Fitting a nanobody to a stress-response A/B barrel protein

How can a binder cover hydrophobic side chains when charged ones lie right beside them? Shielding the first from water is favorable, while burying the second without a partner is costly. The stress-response A/B barrel domain-containing protein from Actinomycetes poses this problem at a site where helix, strand and loop bring alanines, isoleucines and arginines together.

Target sequence: MFRHVVMFTWTEAATEDQKTEVATRLRELPAVIGELRDYVVGADAGINEGNYDFAVVADFDSPEDYLVYRDHPTHRAVIAEFIAPIVASRAAVQYAF

Starting nanobody: DVQLVESGGGLVQPGGSLRLSCAASGFTFSDSWMGWFRQAPGKEREFIGGINSGSGSTYYAVSVKGRFTISRDNSKNTLYLQMNSLRPEDTAVYYCAAEDKDTDDIVNFFGYWGQGTLVTVSS

The predicted pose of the binder on its target:
């Protein structure tokens, strides 16, 4: 199995509707990207200061299947239309398990 | 090498219109998401809107929706921004940007940039 973990912070101008739209559009991806074995997204709970604002955890059978997801036109459309307009920073790690 | 060259900037009165062009080379233009950004003096760069590589669907920031229109001509490798009902607040350097397909860094999804063209809206 191969796991991709990414976290975002949002710009100060980002609205709650925009943040909610990101989650909604990302949750639609498993229906059209068969390589996603498990896909969980969510906003930070707000318990601790200094956390990132949003996380994605995506599981695949292989790194090759991750590349299909990375380059998938539906996934890139979500990035271009909903995430890129409001994202401030990103951190990521990927590992085999 | 990727090149993006904006043109069409200038001085225009409030309520006026202006059309910007972005000539693109060094990549497969028809296969790339394109966007427009602007930066007013002393402010951070602002996303204006973008256009899909496939369907040509467009999307806009709230600040310009209904006044600005993005289009592309894949036969000429050219991106356009039609700006109507211009306001003094639209005064900025306008930048054309292109998708960087080789990055998974979402912050740098638009990884290629032009040098910009100045638009001044003043009476």
């Amino acid at each position: 199995m191969f796991r991709h973990v990414v976290m975002f912070t949002w710009t100060e101008a980002a609205t709650e509707d925009q943040k909610t739209e990101v989650a909604t559009r990302l949750r639609e991806l498993p229906a059209v990207i068969g390589e996603l074995r498990d896909y969980v997204v969510g906003a930070d709970a707000g318990i601790n200061e200094g956390n990132y604002d949003f996380a994605v955890v995506a599981d695949f059978d292989s790194p090759e299947d991750y590349l299909v997801y990375r380059d998938h036109p539906t996934h890139r459309a979500v990035i271009a239309e909903f995430i890129a307009p409001i994202v401030a920073s990103r951190a990521a790690v990927q590992y085999a398990f | 090498d990727v090149q993006l060259v904006e043109s069409g900037g200038g001085l225009v009165q409030p309520g006026g219109s202006l059309r910007l062009s972005c000539a693109a080379s060094g990549f497969t233009f028809s296969d790339s998401w394109m966007g427009w950004f602007r930066q007013a003096p002393g402010k951070e760069r602002e996303f204006i809107g973008g256009i899909n590589s496939g369907s040509g669907s467009t999307y806009y920031a709230v600040s310009v929706k209904g006044r600005f229109t993005i289009s592309r001509d894949n036969s000429k490798n050219t991106l356009y921004l039609q700006m109507n009902s211009l306001r003094p607040e639209d005064t900025a350097v306008y930048y054309c940007a292109a998708e960087d397909k080789d990055t998974d860094d979402i912050v740098n999804f638009f990884g290629y940039w032009g040098q910009g063209t100045l638009v001044t809206v003043s009476s």

All structures and outcomes here are computed, not measured. Numbering runs sequentially along each chain rather than by an antibody scheme. Every mutation is in the binder and is made on the current lead, initially the starting nanobody.

Binder F109, in CDR3, rests against target R76, I79, A80 and A84. What does F109L do?

Result: It is predicted to destabilize the complex. No reliable binding pose emerges, perhaps because leucine covers less of this patch than a flat ring does.

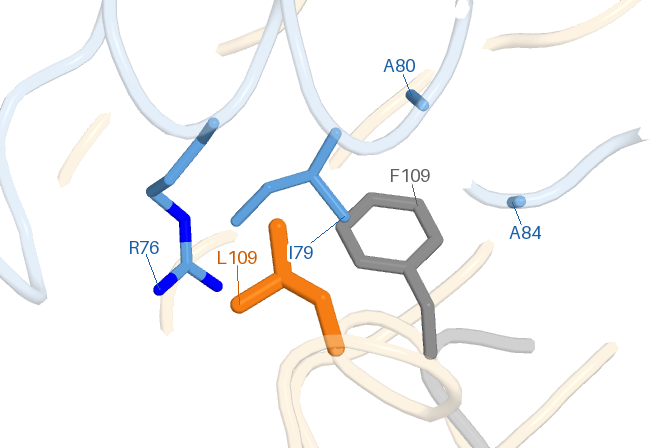
F109L beside target R76, I79, A80 and A84, with the old side chain gray, the new one orange and target residues blue. Here and below, any dashes link polar atoms that lie close in one sampled model; the text counts only contacts that most of the models share.

Binder D104, also in CDR3, hydrogen-bonds to target Y66, touches R70, and meets R90 through a salt bridge and a backbone hydrogen bond. What if it lengthens while F109 gains a hydroxyl, in D104E+F109Y?

Result: The pair is predicted to destabilize the complex. The binder's placement is uncertain, and neither mutation can be blamed alone.

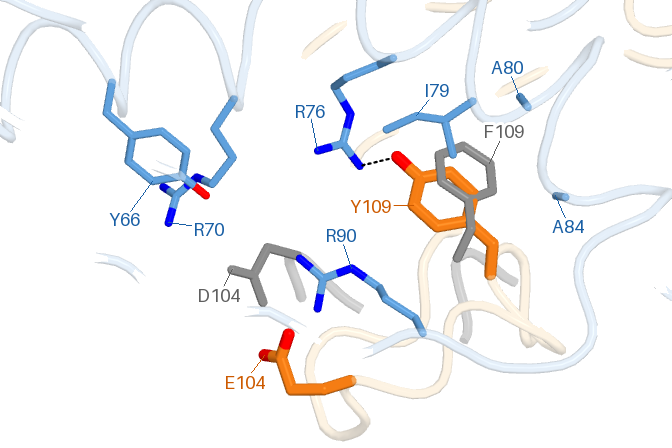
D104E+F109Y with target Y66, R70, R76, A80 and R90.

Binder I106, in CDR3, sits among target F8, I79 and I83. Does removing one carbon with I106V matter?

Result: This design is predicted to stabilize the complex greatly and becomes the current lead. Valine keeps those neighbors and adds target V87, suggesting that the smaller side chain seats better in this hydrophobic pocket.

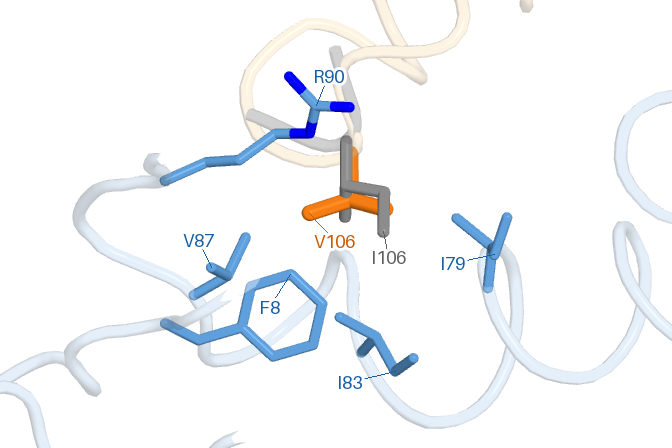
I106V among target F8, I79, I83 and V87.

Binder Y59, in CDR2, lies against target A80 and E81 and hydrogen-bonds to the A80 backbone. How does Y59K+F109V fare, replacing two rings that touch A80?

Result: Strong destabilization is predicted, with no dependable pose. Lost aromatic packing at either position could be responsible.

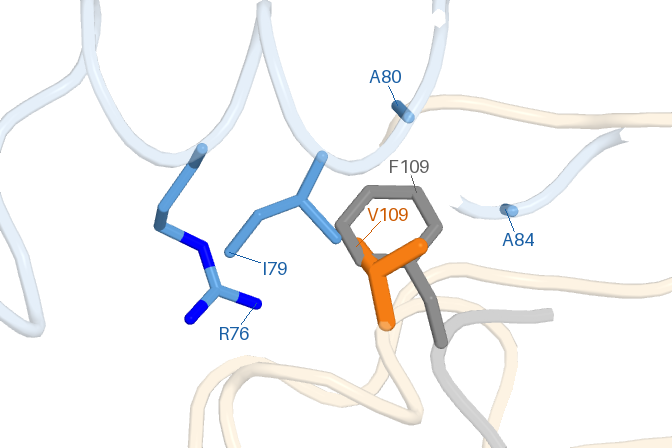
The F109V mutation facing target R76, I79, A80 and A84.

What about a larger ring, F109W, against target R76, I79, A80 and A84?

Result: Tryptophan is predicted to destabilize the complex severely, and the binder cannot be placed reliably. Since leucine also loses ground, the patch seems to select for shape as well as hydrophobicity.

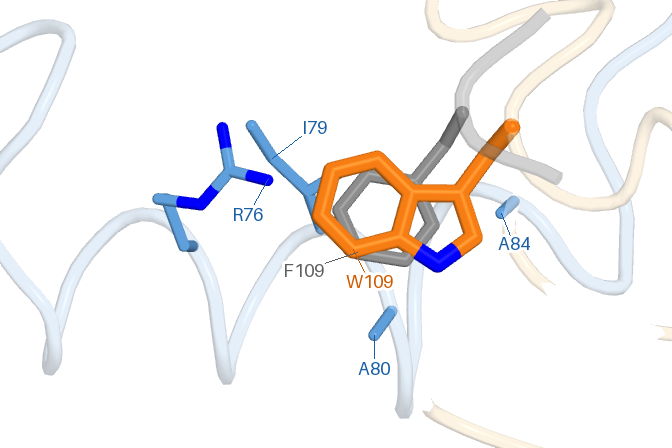
F109W against target R76, I79, A80 and A84.

In the current lead, binder D104 contacts target Y66, R70 and R90, while binder V107 touches target V87, S89 and R90. What follows from D104Y+V107T?

Result: The pair is predicted to stabilize the complex, and both mutations carry forward. Y104 lies against target R70, giving up the hydrogen bond and salt bridge, and T107 keeps target V87 and S89. A ring may suit the arginine's flat face, and a hydroxyl the partly polar strand, but this design cannot separate the two.

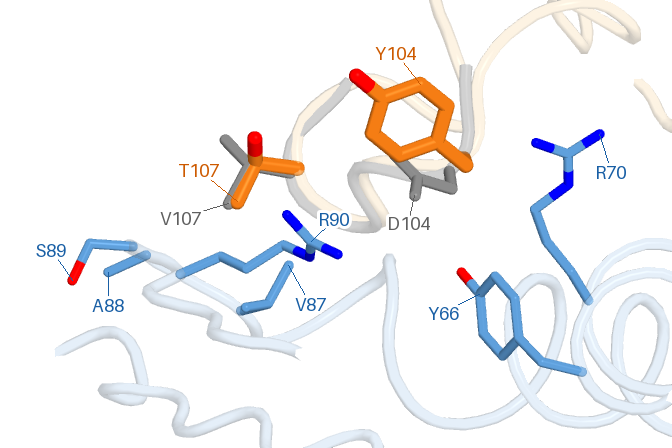
D104Y+V107T near target Y66, R70, V87, S89 and R90.

Binder V106 nestles among target F8, I79, I83 and V87, and binder T107 meets target V87 and S89. How does V106F+T107V compare?

Result: It is predicted to destabilize the complex sharply. F106 reaches target H75 but loses V87, while position 107 keeps its partners. The ring may be too bulky for the pocket.

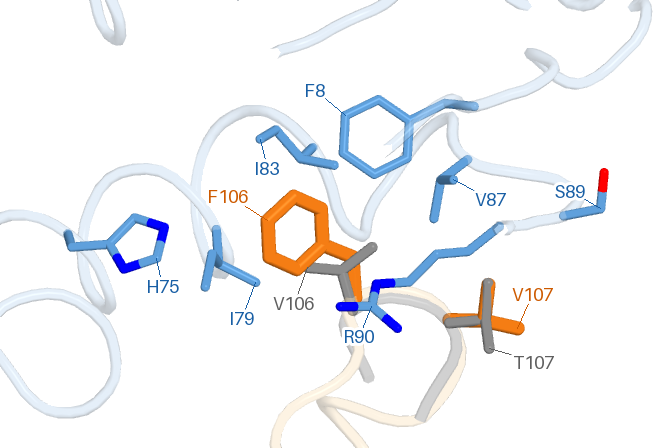
V106F+T107V with target F8, H75, I79, V87 and S89.

And T107V alone, beside target V87 and S89?

Result: This is predicted to destabilize the complex, although valine regains contact with target R90. Threonine therefore contributes, possibly through its polarity, though the contacts do not show how. The larger loss in the previous design points to an added cost from F106.

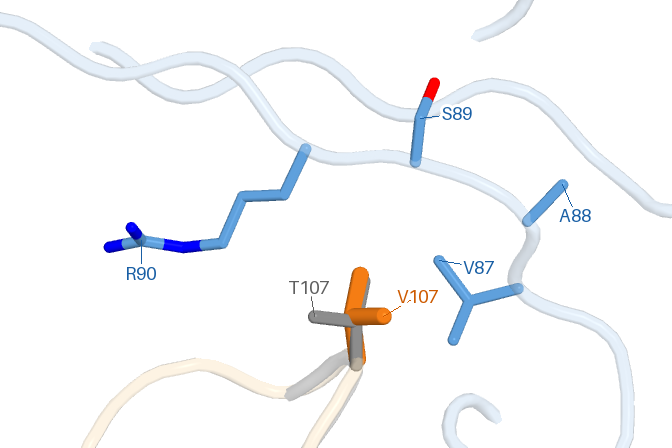
T107V alongside target V87, A88, S89 and R90.

Binder D105 leans on target R90. What happens with D105W?

Result: A large destabilization is predicted. W105 touches target R70 and makes a backbone hydrogen bond to R90, but the whole pose shifts. Binder Y59 loses its hydrogen bond to target A80, binder D100 and T103 lose theirs to target R76, and binder K101 brings a like charge near that arginine. The rearrangement probably costs more than the new contacts repay.

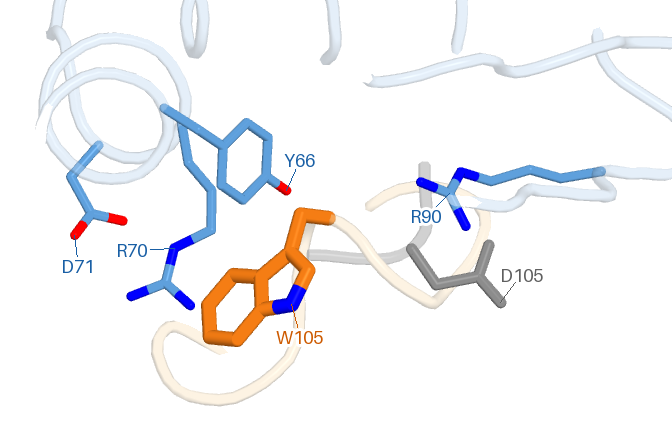
D105W near target Y66, R70, D71 and R90.

Binder Y104 covers target R70, and binder V106 occupies the pocket by target F8. Where does Y104D+V106F land?

Result: It is predicted to destabilize the complex greatly. D104 only grazes target Y66, R70 and R90, and F106 trades target I83 and V87 for V6 and H75. Binder T103 loses its bond to target R76 and binder F109 leaves target A84, consistent with a poorly seated loop.

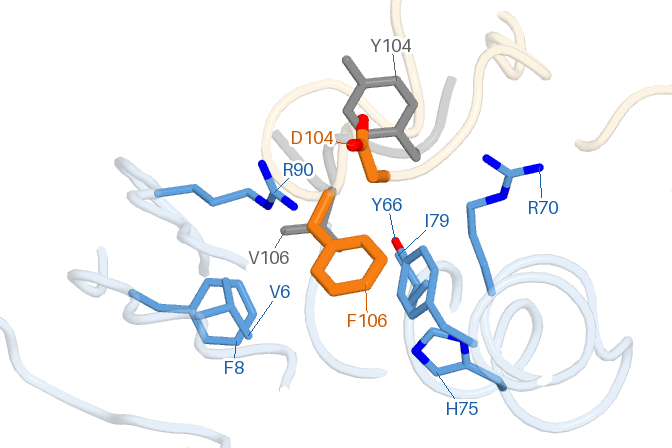
Y104D+V106F with target V6, F8, R70, H75 and R90.

Binder T103 makes a backbone hydrogen bond to target R76, which binder F109 also touches. What does trimming both with T103S+F109L do?

Result: The prediction is strong destabilization, without a trustworthy pose. F109L is unfavorable in an earlier design, so serine's share is unclear.

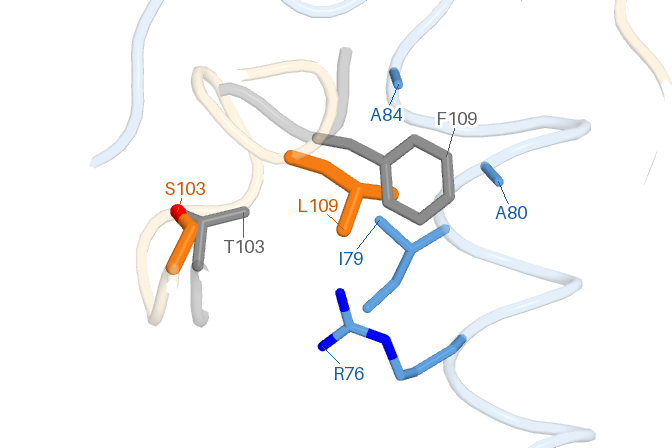
T103S+F109L beside target R76, I79, A80 and A84.

Binder D100 likewise has a backbone hydrogen bond to target R76. What if its charge is reversed alongside the same leucine, in D100K+F109L?

Result: These mutations are predicted to destabilize the complex severely, leaving the pose unresolved. Lysine might repel the arginine, compounding the loss of the ring.

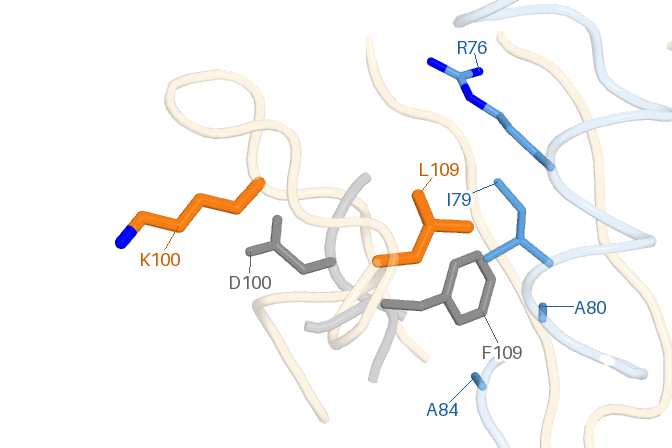
D100K+F109L facing target R76, I79, A80 and A84.

How does F109Y fare by itself, on the patch around target I79 and A80?

Result: One added hydroxyl is predicted to destabilize the complex greatly. No convincing pose is available, but the patch may offer that group neither room nor a partner.

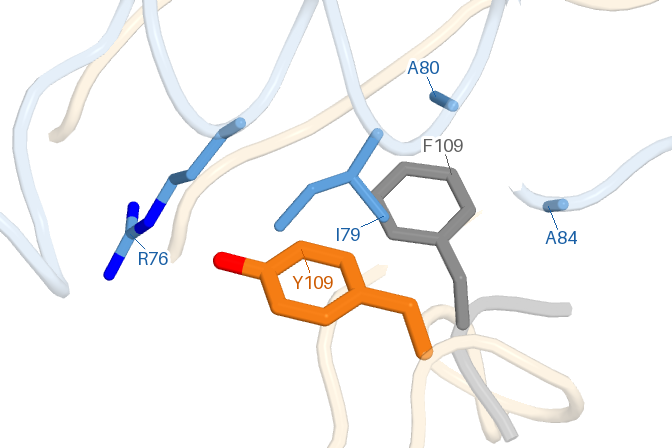
F109Y against target R76, I79, A80 and A84.

Binder T103 meets target R76 through a backbone hydrogen bond. What comes of enlarging its side chain with T103W?

Result: Strong destabilization is predicted, and the binder's position is uncertain. The indole may disturb the loop's shape beside the arginine.

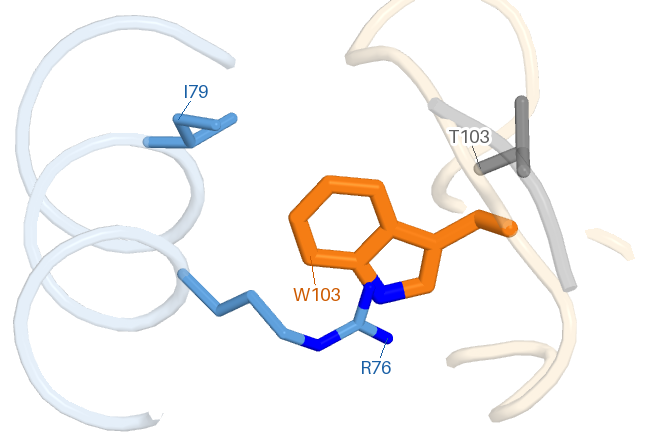
T103W next to target R76 and I79.

Binder Y59 bonds to the backbone of target A80, and binder V106 reaches target V87. What is the effect of Y59H+V106I?

Result: The pair is predicted to destabilize the complex sharply. H59 bonds instead to the backbone of target E81 and touches E81 and F82. I106 misses target V87, and binder T103 and D105 lose their links to target R76 and R90. Undoing I106V plausibly explains part of the loss.

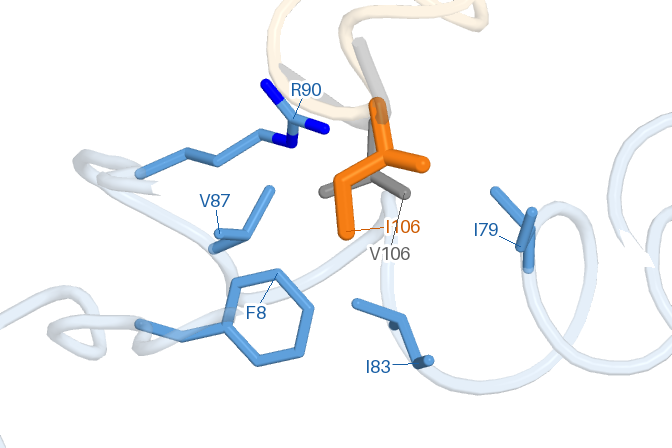
The V106I mutation among target F8, I79, I83 and V87.

With binder D105 on target R90 and binder V106 in the hydrophobic pocket, how does D105Q+V106W do?

Result: It is predicted to destabilize the complex heavily and yields no reliable pose. Tryptophan probably overfills the pocket, although glutamine's effect is not isolated.

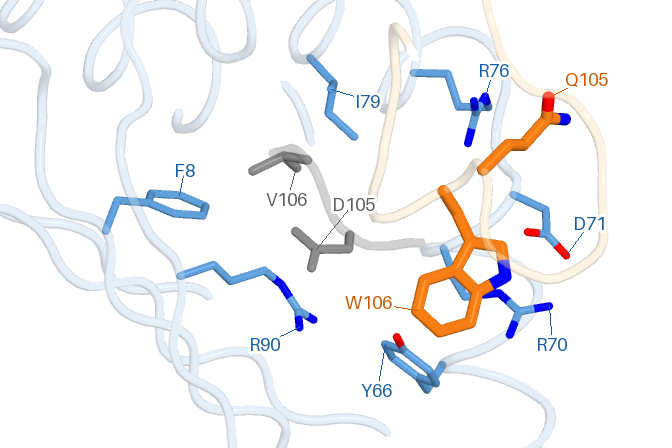
D105Q+V106W laid onto the current lead's pose, near target F8, R70, I79 and R90.

What about D100S+V106I, which removes a charge beside target R76 and adds a carbon beside target F8?

Result: A large destabilization is predicted, with no clear placement. That fits a preference for valine at 106 and says little about serine at 100.

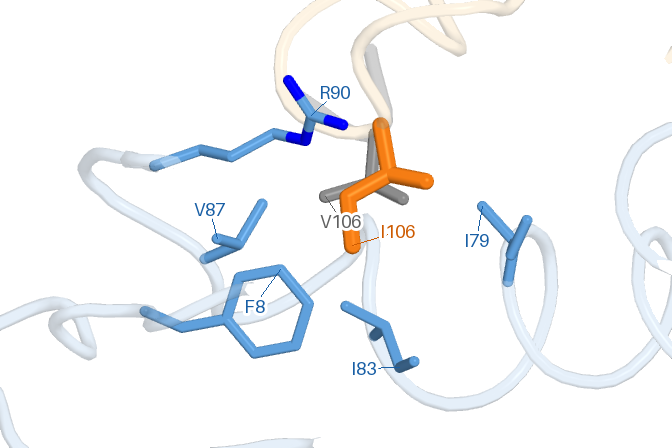
The V106I mutation with target F8, I79, I83 and V87.

Binder W33, in CDR1, spans target A77, A80 and E81, and binder D100 has its backbone bond to target R76. What does W33I+D100N bring?

Result: This design is predicted to stabilize the complex and becomes the current lead. I33 contacts target R76 and A80, while N100 only brushes R76. Binder F110 gains contact with target A80, binder Y59 loses its hydrogen bond there, and binder E44 no longer sits near the like-charged target E12. A smaller residue at 33 may let the binder settle differently on the helix, but the credit belongs to the pair.

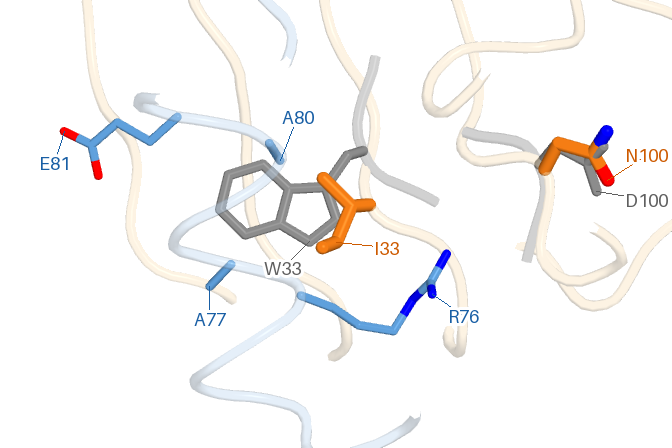
W33I+D100N beside target R76, A77, A80 and E81.

Binder N100 skims target R76, and binder F110 now rests on target A80 and A84. How does N100Q+F110I compare?

Result: It is predicted to destabilize the complex greatly, with no dependable pose. Isoleucine may cover the alanines less well than a ring, though glutamine could also contribute.

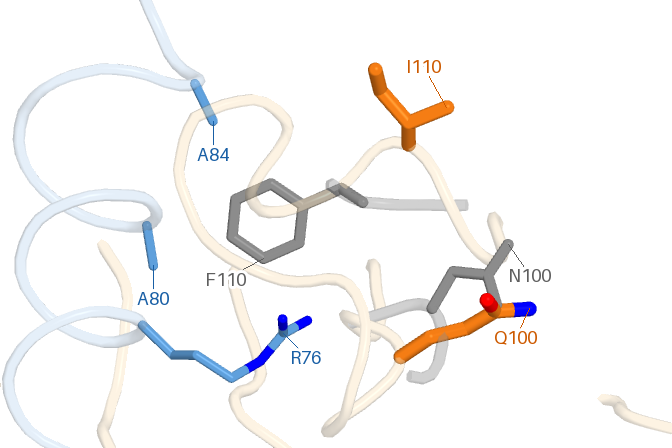
N100Q+F110I laid onto the current lead's pose, by target R76, A80 and A84.

The best design overall carries W33I+D100N+D104Y+I106V+V107T. It is predicted to form a far more stable complex than the starting nanobody, with moderate confidence in the modelled interface.

Its sequence: DVQLVESGGGLVQPGGSLRLSCAASGFTFSDSIMGWFRQAPGKEREFIGGINSGSGSTYYAVSVKGRFTISRDNSKNTLYLQMNSLRPEDTAVYYCAAENKDTYDVTNFFGYWGQGTLVTVSS

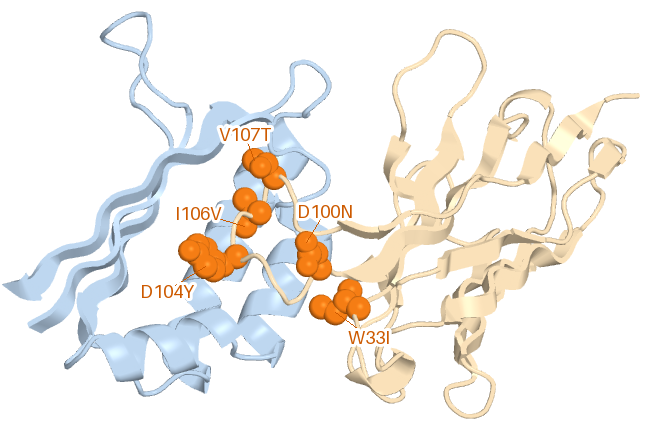
The final complex, with the target pale blue, the binder pale orange and side chains that differ from the start as orange spheres.

So what does this target want? The predictions favor an interface carried mainly by CDR3: a compact valine at 106 among target F8, I79, I83 and V87, phenylalanine at 109 over target R76, I79, A80 and A84, and a small polar threonine at 107 beside target V87 and S89. Around them, binder I33, Y59 and F110 surround target A80, and binder F47 covers target P85. The target arginines each have a partner: R76 a salt bridge from binder E99, R70 the ring of binder Y104, and R90 a contact from binder D105. Support for I33, N100 and Y104 comes only from paired mutations.

The predictions disfavor side chains larger than valine at 106, every replacement tried at 109, and tryptophan at 103 or 105. On this site, they reward a close fit over added bulk.